Minibinder mutations against a Pseudomonas arsenicoxydans DUF1652 protein

The target is a DUF1652 domain-containing protein from Pseudomonas arsenicoxydans.

Target sequence: MFLSALELRNIVESSFLPRRCQCTLSPDLSMTVKVYADGATDHLDLVVSGINAKQLNGCREINDLIAGLRFDLEHRSAIQTLHPDRKAL

Starting binder: SPPSGYYNLSVNMVRAFIKLGYLRAVRFFLEEILEAVDDPNARIRVYDGDKVIAVNPDDEEAKEPVRRILERLLEEVEEAEEEQQ

The two are predicted to dock like this:
């Protein structure tokens, strides 16, 4: 299964509903995910950049990414750039 | 890759894959997690909107709501498969 960039972004963004989430991909397939605070505000609760999207092409891989991002969201006192090499989440 | 016996399930992610029509891949994924529910050593974490359900080893009470979520999602896959015909 191979996902288009648009499909991958939509899956990641949809995974956080009802929270607003913005997912962007660079041409080198480096992904950034921004998760906003609840409510009508532009305040960010989590920003993770430098995610390697080259192997995010299946349910399990993307599911593990989402779980890792949700773990970081729960522990967001350390909001900063996160590399995917910490994928044990 | 995650260690053996650790499983994550994002309900919203699964529904996004269903909407995009990746039904066979989703079914296989869901059935793998459903098998894990019957494994007493499995650790399962389910994200359903803002809710988190964690199943630790030997936590039989937490298995029931996870099984119900998986059955509901498999039902959604079946409904989508019928629409593709």
């Amino acid at each position: 299964m191979f996902l288009s960039a648009l499909e991958l972004r939509n899956i990641v963004e949809s995974s956080f509903l009802p929270r607003r989430c913005q997912c962007t991909l660079s041409p080198d397939l480096s992904m950034t995910v921004k998760v906003y605070a609840d409510g009508a505000t532009d305040h960010l609760d989590l920003v993770v950049s430098g995610i390697n999207a080259k192997q995010l092409n299946g349910c399990r891989e993307i599911n593990d990414l989402i779980a890792g991002l949700r773990f970081d969201l729960e522990h967001r006192s350390a909001i900063q750039t996160l590399h995917p090499d910490r994928k044990a989440l | 890759s995650p260690p053996s016996g650790y499983y994550n399930l994002s309900v919203n992610m699964v529904r996004a894959f269903i909407k995009l029509g990746y039904l066979r891949a989703v079914r296989f994924f869901l059935e793998e997690i459903l098998e894990a529910v019957d494994d007493p050593n499995a650790r399962i974490r389910v994200y359903d909107g803002d809710k988190v359900i964690a199943v630790n080893p030997d936590d039989e009470e937490a298995k029931e709501p996870v099984r119900r979520i998986l059955e509901r999602l498999l039902e959604e896959v079946e409904e989508a498969e019928e629409e593709q015909q």

All structures and binding effects here come from computation rather than measurement.

Round 1 makes the binder mutations N8->D and M13->Q. N8, on the first strand, hydrogen-bonds to target N63 and D64 and rests against A67, while M13, on the first helix, touches target I62 and N63. The pair is predicted to destabilize the complex severely. No reliable binding mode emerges, so any explanation is tentative, but an aspartate could repel target D64.

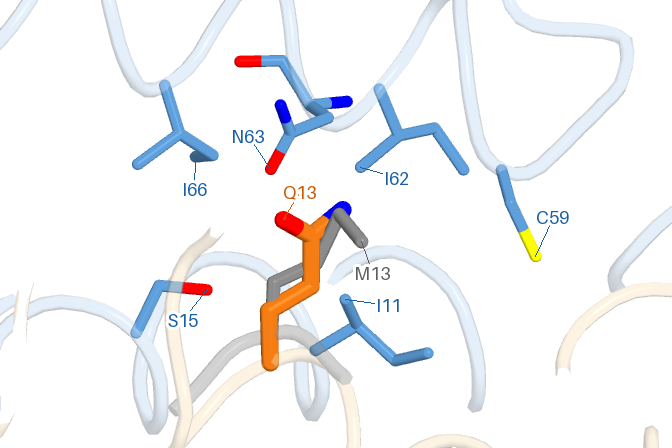
M13->Q near target I62 and N63, with the old side chain gray, the new one orange and target residues blue. These views use one predicted model apiece and draw its polar contacts as dashes; a bond that most other predictions lack is treated as absent in the text.

Round 2 tries N12->H, V26->F and F29->Y. N12 hydrogen-bonds to the backbone of target S15 and L17. On the second helix, V26 grazes target C59, and F29 covers C59, R60 and N63. Predicted binding is reduced. H12 keeps only the L17 bond, and although F26 and Y29 both reach target N63, binder N8 and S10 each lose a hydrogen bond. Perhaps the added bulk displaces their strand.

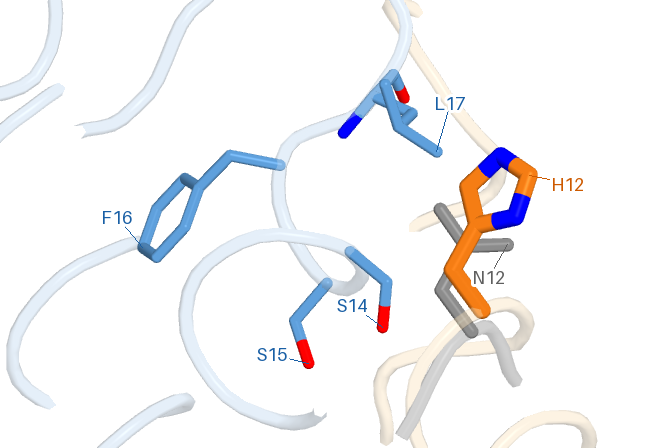
N12->H beside target S14 through L17.

Round 3 combines L20->V, where the first-helix leucine touches target E7 and I11, with D39->R in a loop without lasting target contact. This is expected to enhance affinity, and it becomes the working design. V20 touches only E7 and R39 stays free, so the contacts don't explain the gain.

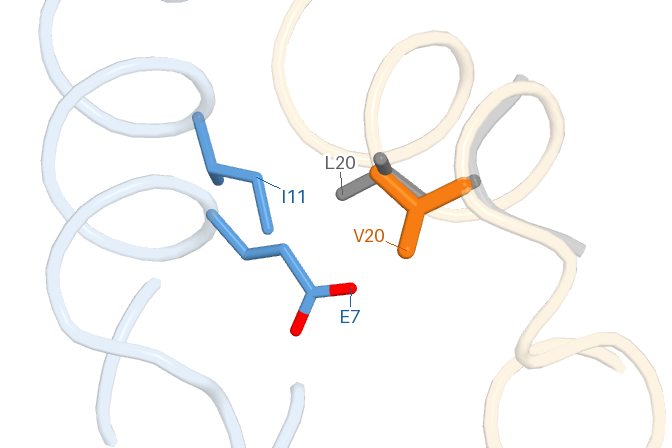
L20->V with target E7 and I11.

In round 4 the mutations are V20->R, next to target E7, and D50->Q, in a loop with no regular partner. They are predicted to diminish binding. R20 lies against target I11 without forming a salt bridge to E7, and binder Y22 loses its E7 contact. A long, charged side chain may fit this spot poorly.

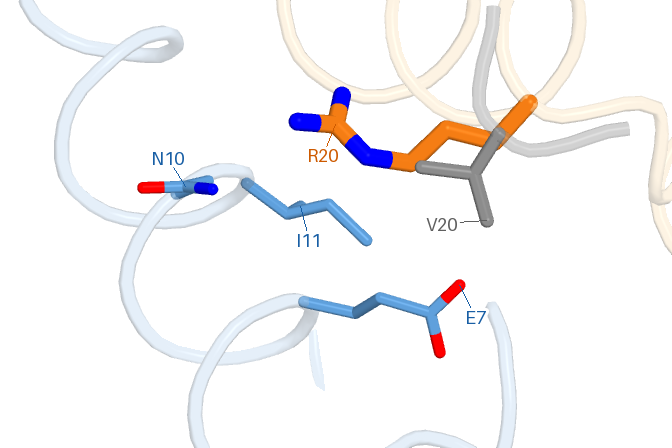
V20->R among target E7, N10 and I11.

Round 5 brings L9->Y, V20->A and F29->I. L9 brushes target N63, V20 meets E7, and F29 spans C59, R60 and N63. Predicted binding drops sharply. Y9 gains contact with N63, but A20 loses its hold and I29 retains only C59. Binder Y6 and Y7 also let go of target R60, suggesting that the smaller side chains leave the interface undersupported.

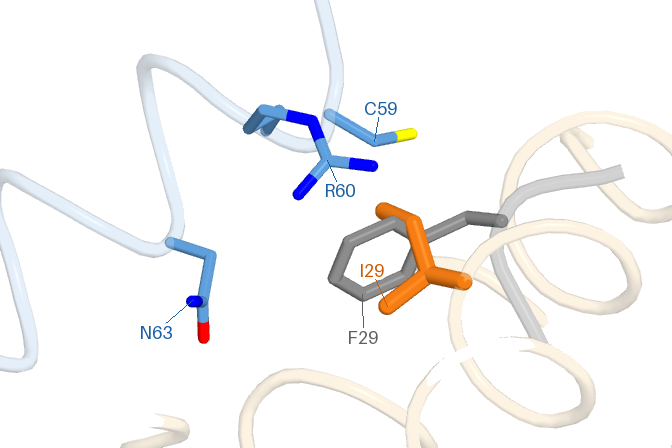
F29->I facing target C59, R60 and N63.

Round 6 pairs S10->D with F17->M. S10 makes a backbone hydrogen bond to target N63, and F17, on the first helix, sits among target M1, L3, I11, C59 and I62. The changes are predicted to stabilize the complex and are carried forward. D10 keeps the backbone bond, touches target I66 and forms a salt bridge with R70, while M17 contacts target F2, L3 and I11. The new charge pair is a plausible cause, though flexible methionine may also help.

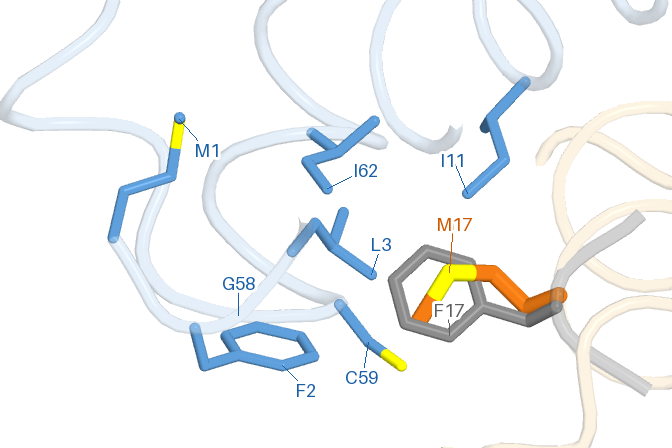
F17->M near target L3, I11, C59 and I62.

Round 7 tests D10->T and M13->I. D10 has its bridge to target R70, and M13 now lies against target C59, I62, N63 and I66. Together they are expected to reduce affinity greatly. T10 keeps only the backbone bond. I13 reaches target I11 and S15, but binder N12 loses its S15 bond. The missing charge probably hurts, and branched isoleucine may sit awkwardly in the helix.

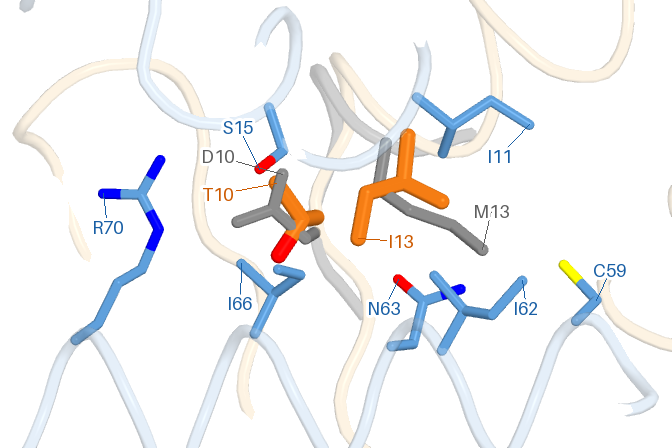
M13->I and D10->T with target I11, S15, I62, N63, I66 and R70.

Next, round 8 introduces N8->H, L9->F and A25->K. N8 bonds to target D64 and touches A67, while L9 and A25 only skim target N63 and C59, respectively. Predicted binding is much reduced. H8 makes a backbone bond to N63 but none to D64, F9 adds little, and K25 meets target F2. Losing the D64 bond, along with binder Y6's backbone bond to target R60, may loosen the strand.

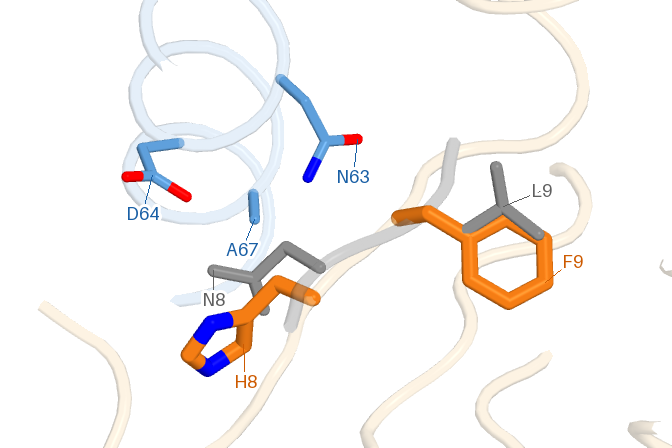
N8->H and L9->F alongside target N63, D64 and A67.

Round 9 consists of G5->R, D10->M and M17->W. G5, in a loop, grazes target R60, D10 pairs with R70, and M17 touches F2, L3 and I11. The set is predicted to diminish binding. R5 finds no partner, M10 lies along target N63, I66 and A67, and W17 extends to target G58, C59 and I62. The extra packing apparently cannot replace the salt bridge and the hydrogen bonds lost from binder Y6, N8 and N12.

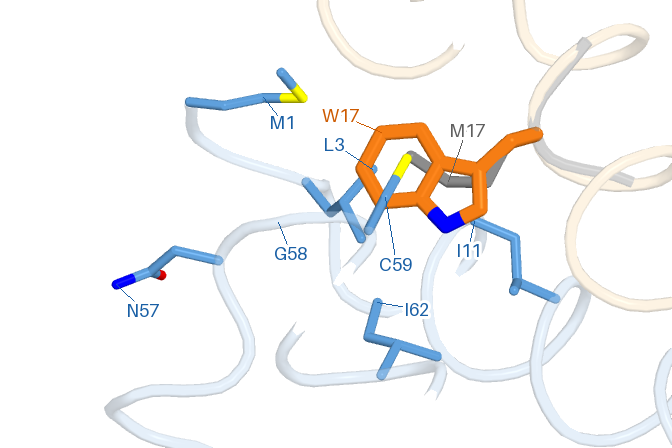
M17->W surrounded by target L3, I11, G58, C59 and I62.

Round 10 makes D10->I, at the bridge to target R70, and A16->Y, where the first-helix alanine touches target I11. Affinity is expected to fall. I10 contacts target N63, I66 and A67, and Y16 hydrogen-bonds to target N10. The salt bridge and the same three hydrogen bonds disappear, again suggesting that hydrophobic contact is a poor substitute for them.

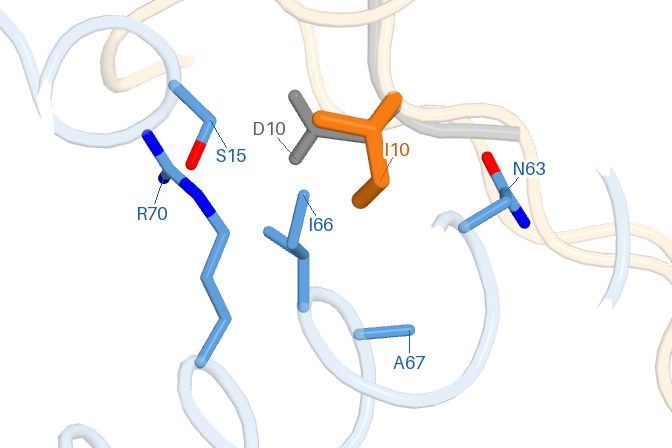
D10->I near target N63, I66, A67 and R70.

Round 11 changes a loop residue, A42->G, and a second-strand residue, R45->Q, neither of which holds the target. Predicted binding is essentially unchanged, and the working design stays. The replacements make no lasting contact either, which likely explains the tolerance.

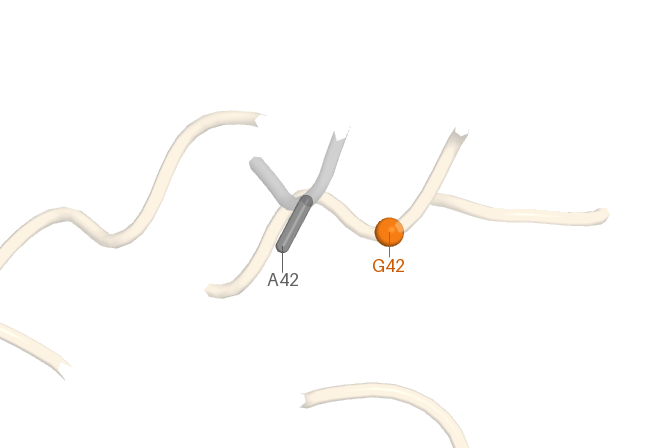
A42->G, with no target residue close enough to draw.

Round 12 applies M13->S, F29->Y and D50->E. M13 contacts target C59, I62, N63 and I66, F29 covers C59, R60 and N63, and D50 has no partner. The combination is predicted to boost binding and becomes the working design. S13 touches the target only lightly, Y29 keeps the same neighbors, and E50 stays free. Binder M17 now reaches target C59 and I62, possibly using room that serine frees, while binder Y22 trades target F2 and E7 for G58.

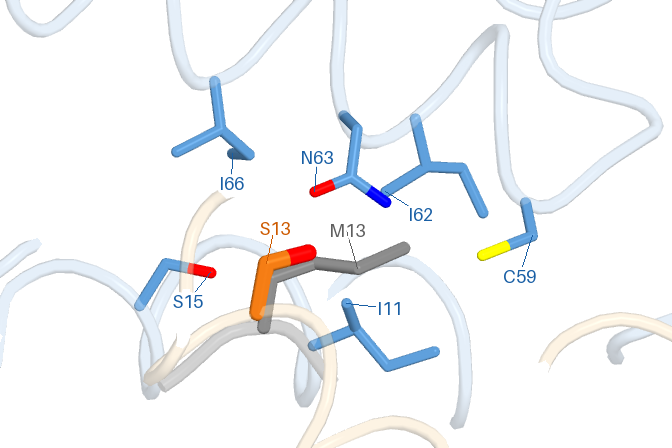
M13->S with target I11, S15, C59, I62, N63 and I66.

Round 13 tries Y6->H, V20->L and Y29->F. Y6 bonds through its backbone to target R60, V20 now touches E7 and I11, and Y29 covers C59, R60 and N63. Predicted binding barely moves, so none is adopted. All three replacements preserve those contacts. A backbone bond needs no particular side chain, and the two reversions suggest that neither valine at 20 nor the hydroxyl at 29 is essential.

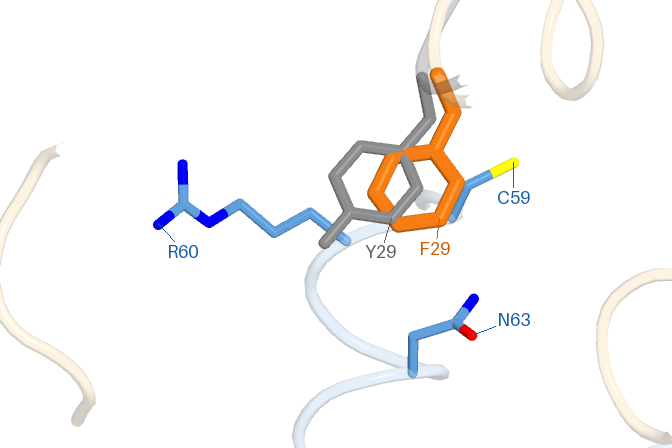
Y29->F against target C59, R60 and N63.

In round 14, D10->K alters the partner of target R70, and Y22->E alters a loop residue resting on target M1, L3 and G58. These are predicted to destabilize the complex strongly. K10 bonds to the backbone of target S15 but sits close to positive R70, while E22 touches target F2 and approaches negative E7. Repulsion at both sites is the likely problem.

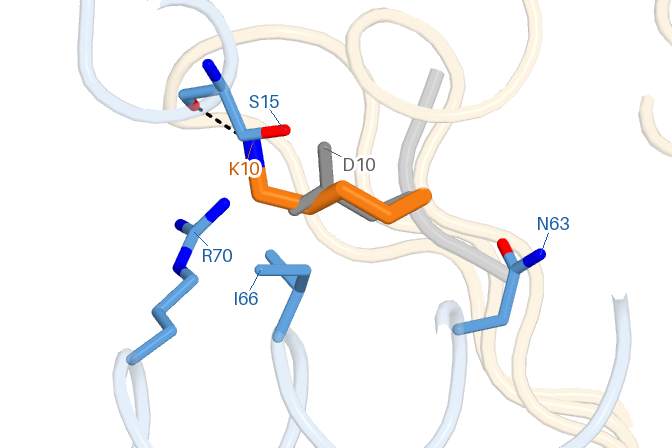
D10->K with target S15, N63, I66 and R70.

Round 15 couples N8->I with D10->S, replacing the side chains that engage target D64 and R70. A large loss of affinity is expected. I8 still touches target A67, and S10 retains N63 and I66, but the D64 hydrogen bond and the salt bridge are gone. Serine was present at the start, so its return may be only part of the cost.

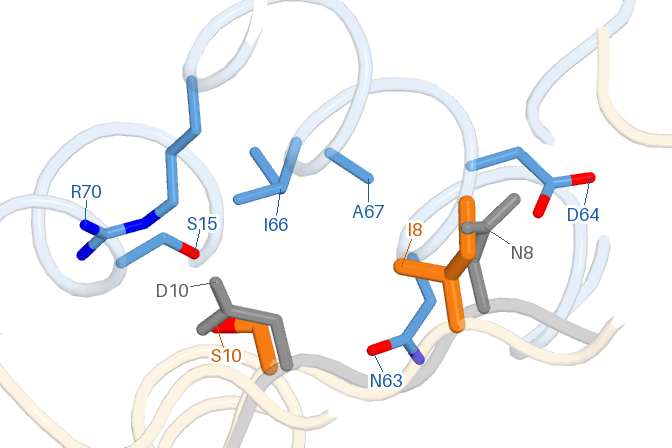
D10->S and N8->I along target N63, D64, I66, A67 and R70.

Round 16 tests Y22->H and E32->H. Y22 contacts target M1, L3 and G58, and E32, on the second helix, just brushes R60. Predicted binding stays about level, and the working design is retained. H22 keeps M1 and L3 and hydrogen-bonds to target E7, while H32 has no lasting contact. Another polar ring seems able to stand in for tyrosine at 22.

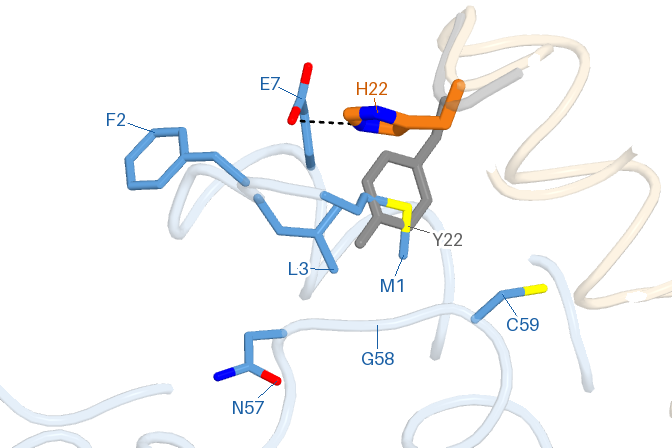
Y22->H near target M1, L3, E7 and G58.

Round 17 makes L9->N, S13->F and Y29->I. L9 skims target N63, S13 lightly meets the patch around I62, and Y29 spans C59, R60 and N63. This is expected to reduce affinity. N9 remains marginal, F13 presses against target I11, C59, I62, N63 and I66, and I29 loses N63. Binder Y6, Y7 and N8 all lose interactions, so the new ring may be nudging the strand away.

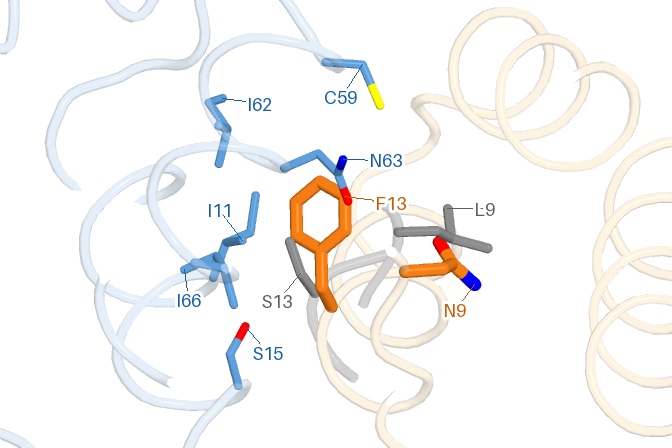
S13->F and L9->N with target I11, C59, I62, N63 and I66.

Round 18 joins S13->G, at that lightly touching helix position, with Y47->L, where the second-strand tyrosine lies against target R70. Predicted binding falls steeply. The model cannot place the binder with confidence, leaving no contacts to interpret. Glycine might weaken the helix, and leucine lacks a ring to lay against arginine.

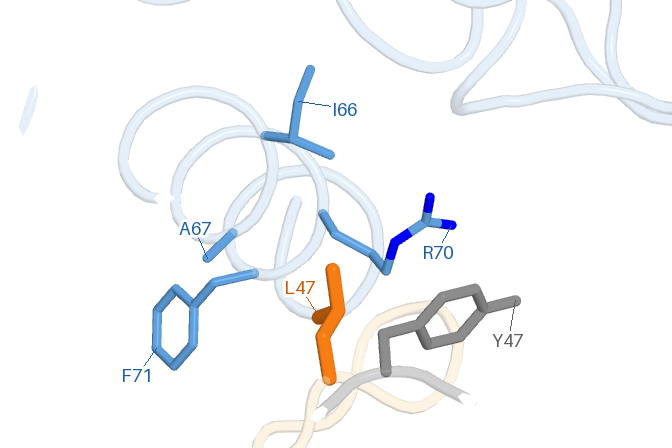
Y47->L overlaid on the working design's pose, near target I66, A67, R70 and F71.

Round 19 combines L9->W, M17->Q and E32->R. L9 and E32 graze target N63 and R60, respectively, while M17 nestles against I11, C59 and I62. The trio is predicted to diminish binding substantially. W9 leans on N63, R32 has no partner, and binder N8 loses target D64 and A67. Q17 keeps methionine's neighbors, but burying a polar amide among them is probably costly.

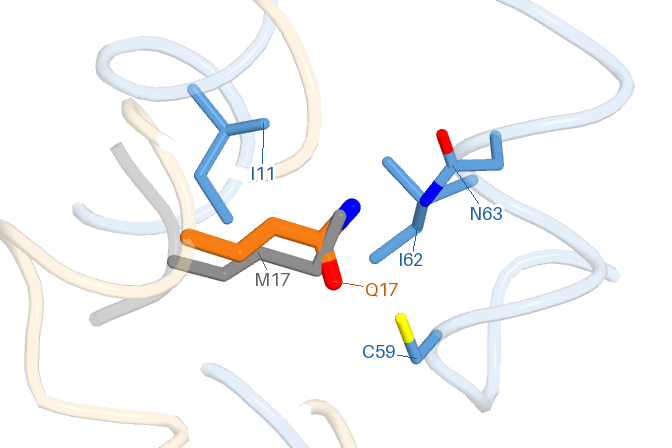
M17->Q beside target I11, C59, I62 and N63.

The best design overall comes from round 12. It carries S10->D, M13->S, F17->M, L20->V, F29->Y, D39->R and D50->E, has a confidently modelled interface, and is predicted to bind far better than the start.

Final binder: SPPSGYYNLDVNSVRAMIKVGYLRAVRFYLEEILEAVDRPNARIRVYDGEKVIAVNPDDEEAKEPVRRILERLLEEVEEAEEEQQ

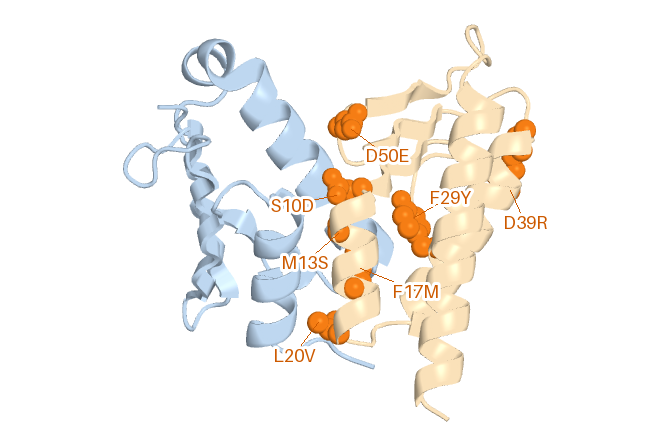
The final complex, with the target pale blue, the binder pale orange and side chains that differ from the start as orange spheres.

Since mutations always came in groups, preferences at single positions are inferences. The predictions favor a binder strand held along the target helix by backbone bonds from positions 6 and 10 to target R60 and N63. They also favor asparagine at 8 for target D64, aspartate at 10 for target R70, and N12 bonded to the backbone of target S15.

For packing, they favor methionine at 17 against target I11, C59 and I62, small residues at 13 (serine) and 16 (alanine), and valine or leucine at 20. Rings suit the edges: tyrosine or histidine at 22 near target M1 and L3, tyrosine or phenylalanine at 29 over target C59, R60 and N63, and probably tyrosine at 47 beside target R70.

The predictions argue against like charges near target E7, D64 or R70, a polar residue at 17, glycine at 13, and added bulk that gains contact at the expense of the strand's hydrogen bonds.